Nanobody recognition of an anti-sigma factor antagonist

A glutamate projected from a helix of the target, an anti-sigma factor antagonist from Bacillota, toward the second binding loop (CDR2) of a designed nanobody. Alanines and an arginine shared that face of the helix, and the target's first strand ran alongside. All structures and outcomes described here were computed, and none was measured in a laboratory.

Target sequence: MPLTVKKQGEKLVASIRGDIDHHSALALRNAIDEAISRFRSKTLVLDFSEVTFMDSSGVGLVLGRYRNICAYGGELELRGLSLRHMKIMKLSGIEKIAKIKGGEENVKAAK

Starting nanobody, numbered sequentially along the chain: QVQLQESGGGLVQAGGSLRLSCAASGRTFSTLTMGWFRQAPGKEREFVATITPRSGTTYYTDSVKGRFTISRDNAKNTVYLQMNSLKPDDTAVYYCAAAGDTVALTPERNYYDYWGQGTQVTVSS

Backbone model:
Amino acid sequence: MPLTVKKQGEKLVASIRGDIDHHSALALRNAIDEAISRFRSKTLVLDFSEVTFMDSSGVGLVLGRYRNICAYGGELELRGLSLRHMKIMKLSGIEKIAKIKGGEENVKAAK
Amino acid sequence: QVQLQESGGGLVQAGGSLRLSCAASGRTFSTLTMGWFRQAPGKEREFVATITPRSGTTYYTDSVKGRFTISRDNAKNTVYLQMNSLKPDDTAVYYCAAAGDTVALTPERNYYDYWGQGTQVTVSS
Repeated sequence: MPLTVKKQGEKLVASIRGDIDHHSALALRNAIDEAISRFRSKTLVLDFSEVTFMDSSGVGLVLGRYRNICAYGGELELRGLSLRHMKIMKLSGIEKIAKIKGGEENVKAAK
Repeated sequence: QVQLQESGGGLVQAGGSLRLSCAASGRTFSTLTMGWFRQAPGKEREFVATITPRSGTTYYTDSVKGRFTISRDNAKNTVYLQMNSLKPDDTAVYYCAAAGDTVALTPERNYYDYWGQGTQVTVSS
């Protein structure tokens, strides 16, 4: 499960590829948290456009990163969710804590 | 600028162990994502393992999980690859790699900016 985390202006962009599950979630959490601590950007972006599979571990990943960035007043943005992965996030209430952007996701986040 | 020098390669029997070292110089080691790649004759350079700068979070290619361990000593500016239960298929030149200004757990060699010269590992049956 590849991950890169790069600073892009005022945003820290974590690009995730492959599967998000109980096997991969710990490494993803630790690497993203390291980047948050180092850069402390105003906005953390989690980019799901290359994620092929995601179970409930993806919700935990989002919630944990939200708690981390709230400690310094940061904001959370989700990009590139497929319709299936969007359903998982919506059923978990993620819309209440994060901006959701991208294709059909943008329609809901624009409100 | 980062300079990387691998050491510790050699000939070992199948089932044996070997520890590779990679000494880094130039820029601050504690900010570098470090990785190991390998290249067997006639094949493309393939990802082996990577380790994040500070937390030490690791990621391995499937064929080495449970056998190889990447680690780092930031005080010594050194990354290691402990290779256990070696197989003839592990025979390759092993390259140390580094990526600056990012945190990455990626098999994509294009994310690594700096490369060592390689050290030969040969596993005999």

The glutamate was Glu34. While CDR2 gathered around it, CDR1 reached the target's Arg38, and CDR3 paired with the target strand, joining the backbone of binder Val103 to Val5 and that of binder Leu105 to Leu3. Each round mutated the parent, meaning the best design so far, and was judged against it. Below, mutated residues always belong to the binder, and the partners they touched belong to the target.

Round 1 made Tyr59His in CDR2, where the tyrosine lay against Met1 and hydrogen-bonded to its backbone. The variant ranked lower and was set aside. Histidine only grazed Met1, and the bond from binder Thr102 to the Val5 backbone also disappeared. The shorter side chain probably could not span the distance covered by the phenol.

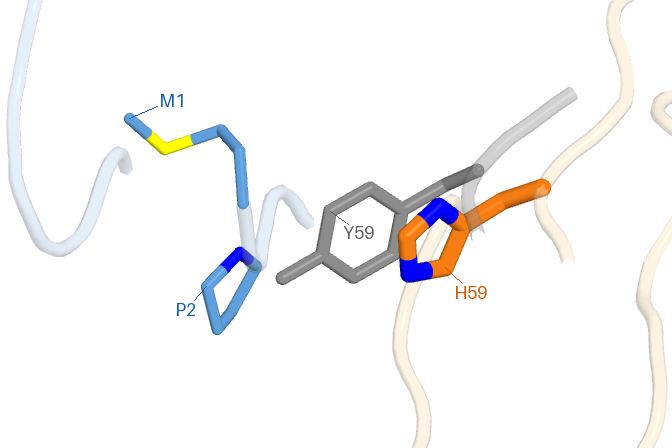
Tyr59His near target Met1 and Pro2, with the old side chain gray, the new one orange and target residues blue. These views use one predicted model apiece and draw its polar contacts as dashes; the description keeps to bonds found in a majority of the models.

In round 2, Thr106Phe replaced a CDR3 threonine that rested on Thr4 of the target strand. The design ranked far worse. It could not be placed reliably on the target, so no new contacts could be read. A phenyl ring may have been too bulky for a position so close to the paired backbones.

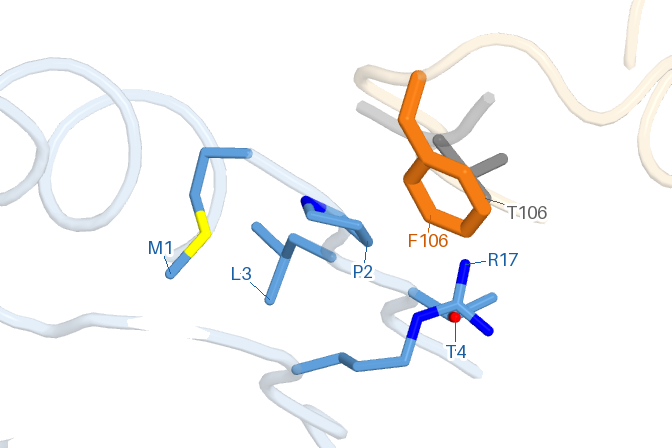
Thr106Phe with target Met1 through Thr4 and Arg17.

Round 3 combined Thr31Asp and Thr33Tyr in CDR1 with Tyr111Ala in CDR3. The Thr31 backbone had hydrogen-bonded to Arg38, Thr33 had lacked a steady partner, and Tyr111 had covered Thr4 and Lys6. Predicted binding was weaker, and the arrangement of the complex became uncertain. Removing one aromatic ring or introducing another could have been responsible, but the effects were not separable.

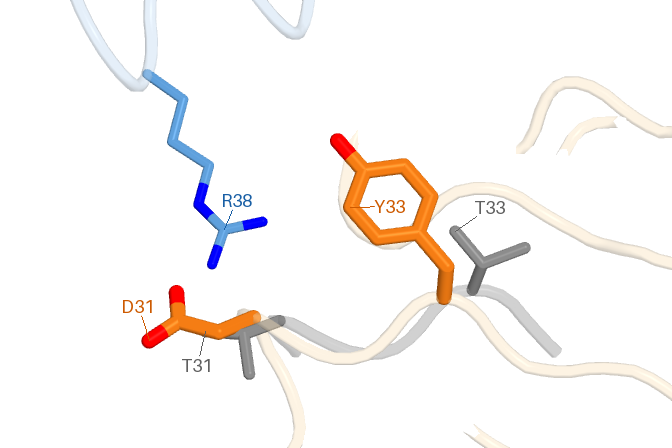
Thr31Asp and Thr33Tyr with target Arg38.

Round 4 tested Thr52Trp, at a CDR2 residue hydrogen-bonded to Glu34. The modelled interface deteriorated sharply, leaving no dependable binding geometry. Tryptophan removed a hydroxyl suited to the carboxylate, and its large ring probably crowded the loop against the helix.

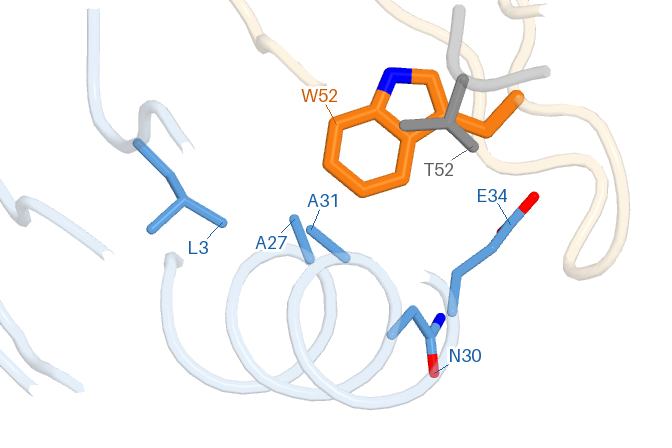
Thr52Trp among target Leu3, Ala27, Asn30, Ala31 and Glu34.

Thr31Lys, Pro53Val and Glu108Pro came together in round 5. In the parent, Thr31 bonded to Arg38 through its backbone, Pro53 leaned on Glu34, and Glu108 formed a salt bridge with Arg17. This variant ranked far lower, and its contacts could not be assigned with confidence. Lysine may have been repelled by Arg38, while removing or adding a proline could have reshaped either loop. No single mutation could be blamed.

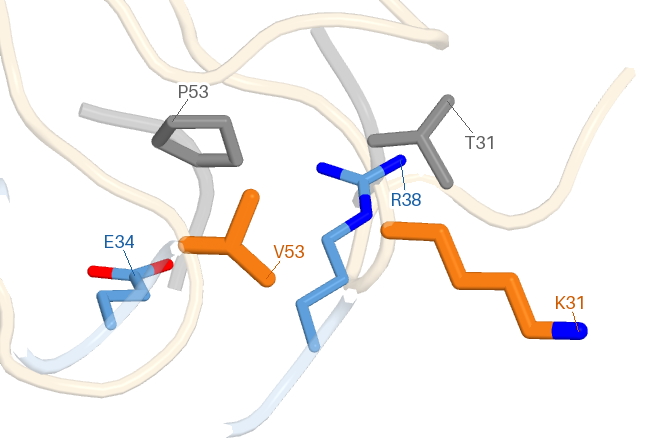
Pro53Val and Thr31Lys with target Glu34 and Arg38.

Round 6 made Thr52Gly, deleting the side chain that bonded to Glu34. The design ranked worse, and the starting sequence remained the parent. Glycine found no lasting contact, and binder Thr57 left Ala27. The strand pairing also slipped: binder Ala104 replaced Val103 as the backbone partner of Val5, and Thr102 paired with Lys7. Taken with the tryptophan result, this suggested that a small hydrogen-bonding side chain at position 52 helped to seat the loops.

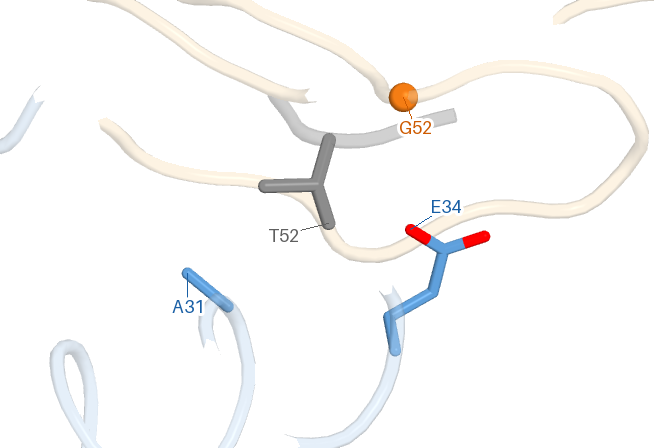
Thr52Gly beside target Ala31 and Glu34.

In round 7, Thr102Val exchanged a hydroxyl for a methyl group at a CDR3 residue that had hydrogen-bonded to the Val5 backbone. Predicted binding was stronger, and the variant became the parent. Val102 lay against Lys6, and neighbouring Asp101 gained a salt bridge to Arg38, although Thr57 lost touch with Asn30 and Tyr59 lost its bond to Met1. The hydrocarbon stem of a lysine offers a nonpolar surface, which valine plausibly used better than threonine had.

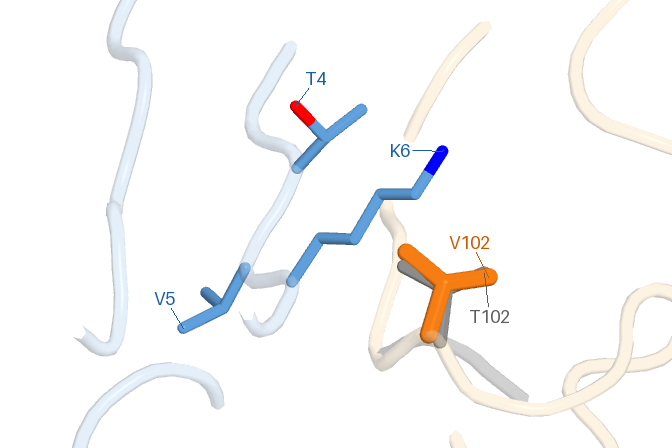
Thr102Val alongside target Thr4, Val5 and Lys6.

Round 8 introduced Pro53Ala, Val103Leu and Leu105Ile. Pro53 had touched Glu34. Besides pairing with the strand, Val103 had contacted Ala31, Glu34 and Ala35, and Leu105 had contacted Leu3 and Ala31. The combination ranked lower and was dropped. The strand pairing survived, Ala53 made a backbone hydrogen bond to Glu34, and Leu103 added packing against Val5, but Ile105 no longer reached Ala31 and the Asp101 salt bridge was lost. The altered shapes may have fitted less well between strand and helix, though the cause was not isolated.

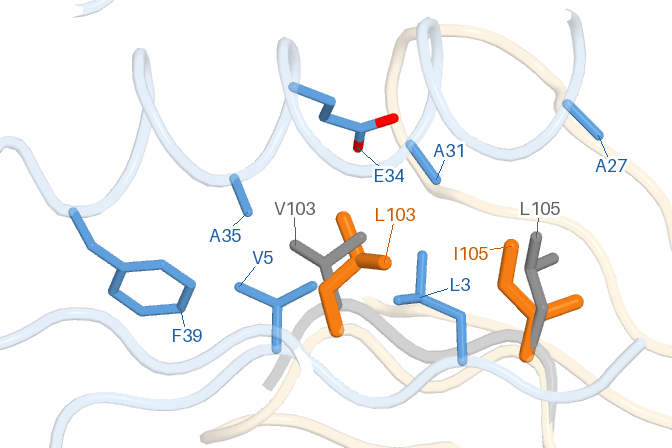
Val103Leu and Leu105Ile with target Leu3, Val5, Ala27, Ala31, Glu34, Ala35 and Phe39.

Round 9 made Thr57Met in CDR2, where threonine now touched only Ala27. The modelled interface improved greatly, and the mutation was carried forward with Val102. Methionine lay across Ala27 and Asn30, while binder Ser55 settled against Asn30 and Glu34. A long, flexible side chain probably covered this shallow helix surface more fully. The gain came despite loss of the salt bridge between Asp101 and Arg38.

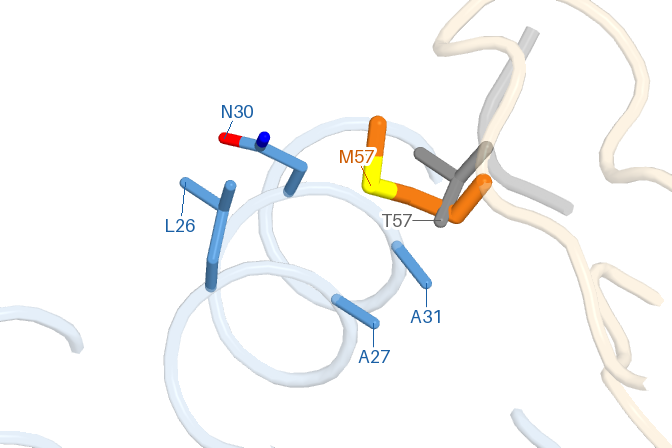
Thr57Met beside target Leu26, Ala27, Asn30 and Ala31.

Glu108Asp, in round 10, shortened the CDR3 acid that formed a salt bridge with Arg17. The ranking was essentially unchanged, so the parent was retained. Aspartate made no persistent contact with the target. The bridge apparently contributed little, as is common for ion pairs exposed to water.

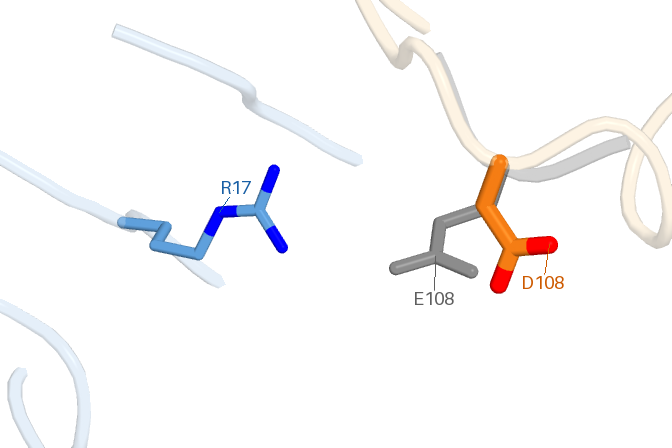
Glu108Asp with target Arg17.

Round 11 tested Ala104Ser, at a residue that sat between the strand-pairing positions of CDR3 and touched Thr4. The variant ranked worse. Serine still touched Thr4, so the contacts did not explain the result. One possibility was that its hydroxyl gave up water without finding a replacement partner.

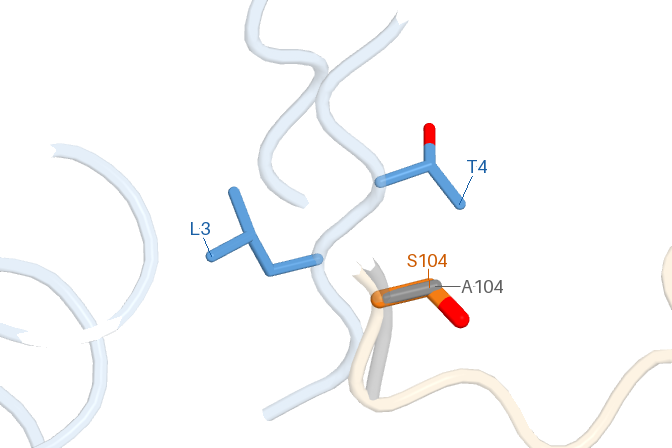
Ala104Ser next to target Leu3 and Thr4.

Round 12 combined Thr31Asp, Gly100Val and Glu108Asp. Thr31 had met Arg38 through packing and a backbone hydrogen bond, Gly100 had no regular partner, and Glu108 had paired with Arg17. The design ranked higher, and all three mutations entered the parent. Asp31 preserved the threonine's contacts and added a salt bridge to Arg38, whereas neither Val100 nor Asp108 engaged the target steadily. Since Glu108Asp alone had been neutral, the new charge pair was a likely explanation, although Val100 might have helped by stiffening CDR3. Asp31 had also been present in the lower-ranked variant of round 3, so any benefit depended on the residues accompanying it.

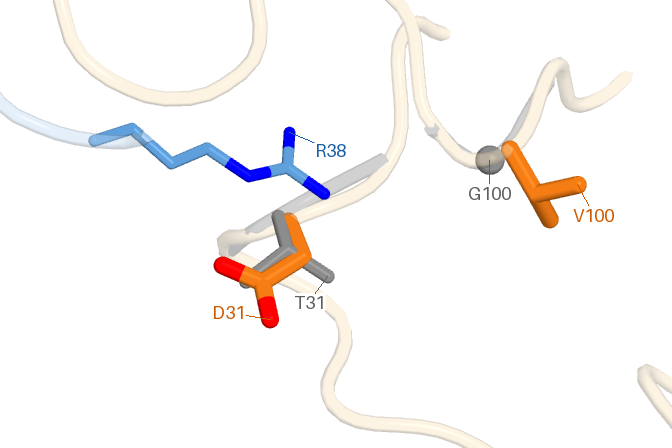
Thr31Asp and Gly100Val with target Arg38.

In round 13, Asp101Ile replaced an acid that only brushed Lys6, Arg38 and Phe39. Predicted binding was much weaker. Isoleucine lay against Thr4 and Lys6, and binder Tyr111 also reached Lys6, but Ala104 lost Thr4 and binder Arg54 came close to the like-charged Arg38. The aspartate may have balanced this positive neighbourhood, or maintained the loop's shape, even without a steady salt bridge.

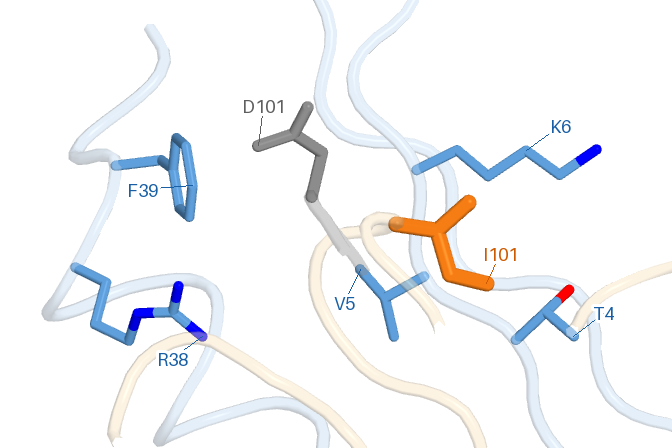
Asp101Ile among target Thr4, Val5, Lys6, Arg38 and Phe39.

Round 14 made Pro53Arg, at the CDR2 proline resting on Glu34. The variant ranked far worse and yielded no trustworthy placement on the target. Although arginine can pair with glutamate, here it removed a ring that probably shaped the turn, and it added bulk and positive charge near target Arg38.

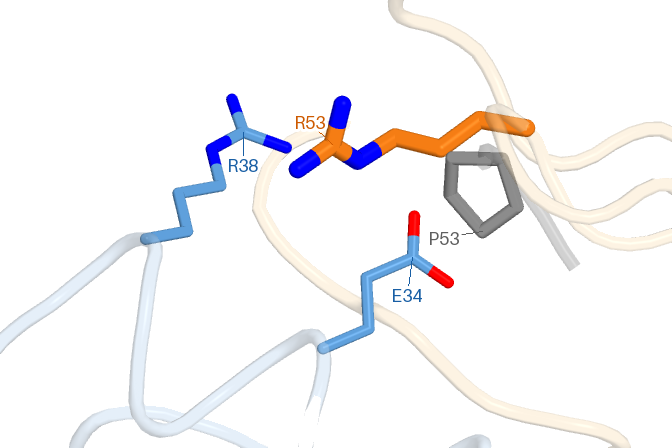
Pro53Arg with target Glu34 and Arg38.

Leu105Met followed in round 15's place in CDR3 terms only after a test of its neighbour: round 15 made Ala104Tyr, enlarging the side chain that touched Thr4. The modelled interface deteriorated markedly. Tyrosine merely skimmed Leu3, Thr4 and Val5, while Val103 lost Ala31, Thr106 lost Thr4, and the salt bridge from Asp31 to Arg38 broke. The ring probably displaced the loop. Together with serine, it suggested a position suited to a side chain both small and nonpolar.

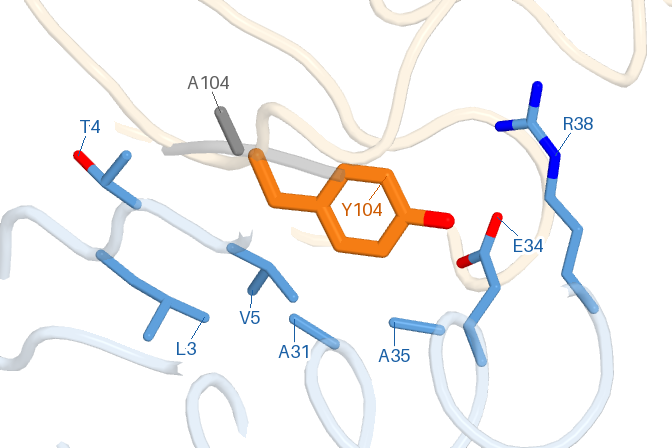
Ala104Tyr with target Leu3, Thr4, Val5, Ala31, Glu34, Ala35 and Arg38.

Round 16 tested Leu105Met. In this parent, the leucine's only steady contact was its backbone hydrogen bond with Leu3. Predicted binding stayed about level, and leucine was kept. Methionine maintained the bond and added side-chain contact with Leu3 and Ala27. That extra packing may have been offset by the cost of ordering a more flexible chain.

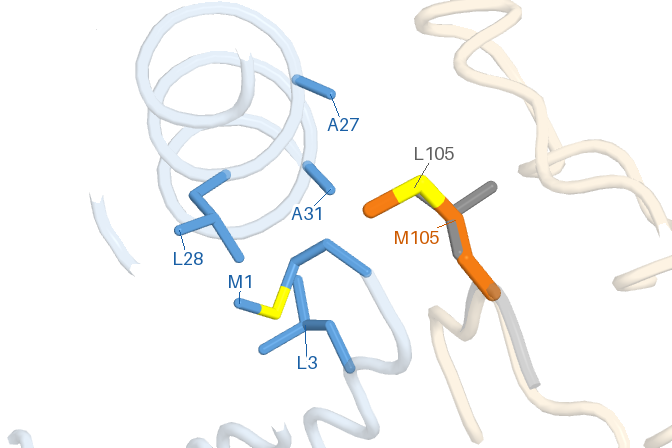
Leu105Met among target Met1, Leu3, Ala27, Leu28 and Ala31.

In round 17, Pro53Ile put a branched hydrocarbon in place of the ring that contacted Glu34. The design ranked lower. Isoleucine had no stable partner, and Asp31 lost its packing against Arg38. Binder Arg54 gave up its backbone bond to Glu34 and moved against the positive Arg38. As both isoleucine and arginine had fared poorly, proline seemed to matter for holding the CDR2 backbone toward the glutamate.

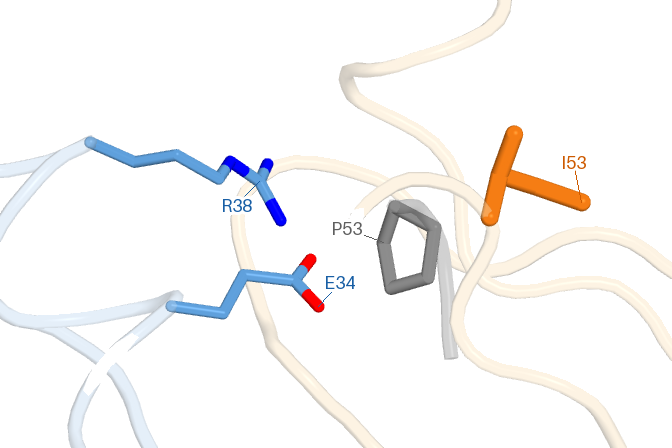
Pro53Ile with target Glu34 and Arg38.

Round 18 joined Ala104Gly, Leu105Lys and Tyr111Met. Ala104 and Tyr111 had both rested on Thr4, and Leu105 had paired with the Leu3 backbone. The variant ranked far lower, with no well-defined complex to inspect. Glycine could have loosened the paired segment, lysine could have brought charge onto a nonpolar patch, and methionine lacked the aromatic face of tyrosine, but their shares in the outcome remained unknown.

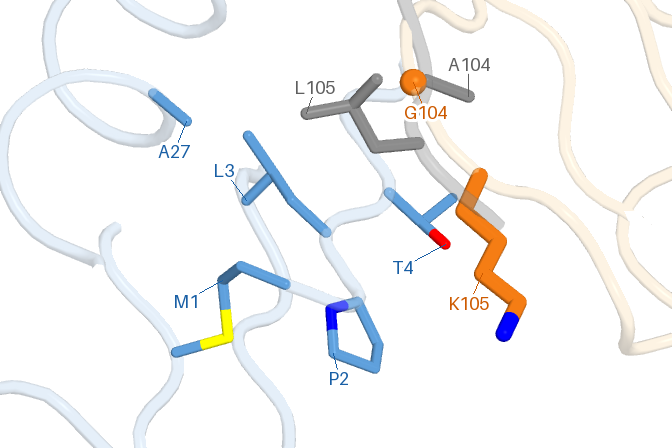
Leu105Lys and Ala104Gly with target Met1 through Thr4 and Ala27.

The best design overall was the parent established in round 12, carrying Thr31Asp, Thr57Met, Gly100Val, Thr102Val and Glu108Asp. It ranked far better than the starting nanobody, and its interface was predicted with confidence.

Final sequence: QVQLQESGGGLVQAGGSLRLSCAASGRTFSDLTMGWFRQAPGKEREFVATITPRSGMTYYTDSVKGRFTISRDNAKNTVYLQMNSLKPDDTAVYYCAAAVDVVALTPDRNYYDYWGQGTQVTVSS

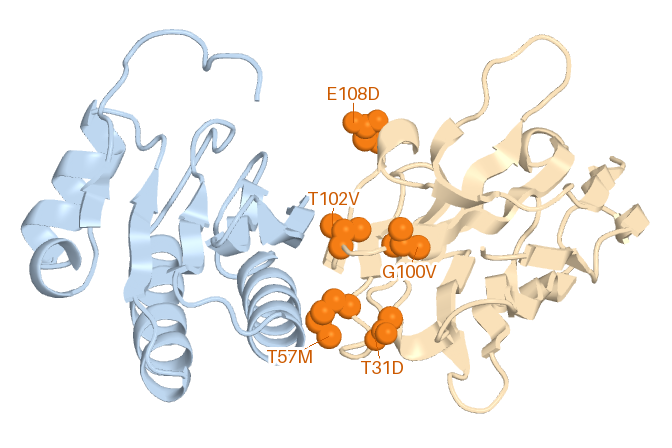
The whole final complex, with the target pale blue, the binder pale orange and the side chains that differ from the start as orange spheres.

The predictions favored a binder that paired with the target's strand while covering the adjacent helix. In CDR3, this meant backbone bonds from Val103 and Leu105 to Val5 and Leu3, valine at 102 against Lys6, and compact residues, Ala104 and Thr106, against Thr4. Position 105 accepted leucine or methionine. On the helix, Val103 covered Ala31 and Ala35, and a long nonpolar methionine at 57, spanning Ala27 and Asn30, gave the largest gain. Target Glu34 was best met by a CDR2 turn that kept Pro53 and offered hydrogen bonds from Arg54 and Ser55. Threonine was preferred at 52, although its direct contact did not persist in the final complex.

Near target Arg38, the predictions favored acidic residues, clearly at binder position 101 and more tentatively at 31, whereas the salt bridge to Arg17 was dispensable. They disfavored large aromatic rings at 52, 104 and 106, glycine at 52, serine at 104, histidine in place of Tyr59, and replacement of Pro53. Additional contacts alone did not ensure a higher rank, and the designs that advanced all kept the strand pairing and the hydrogen bonds to Glu34 in place.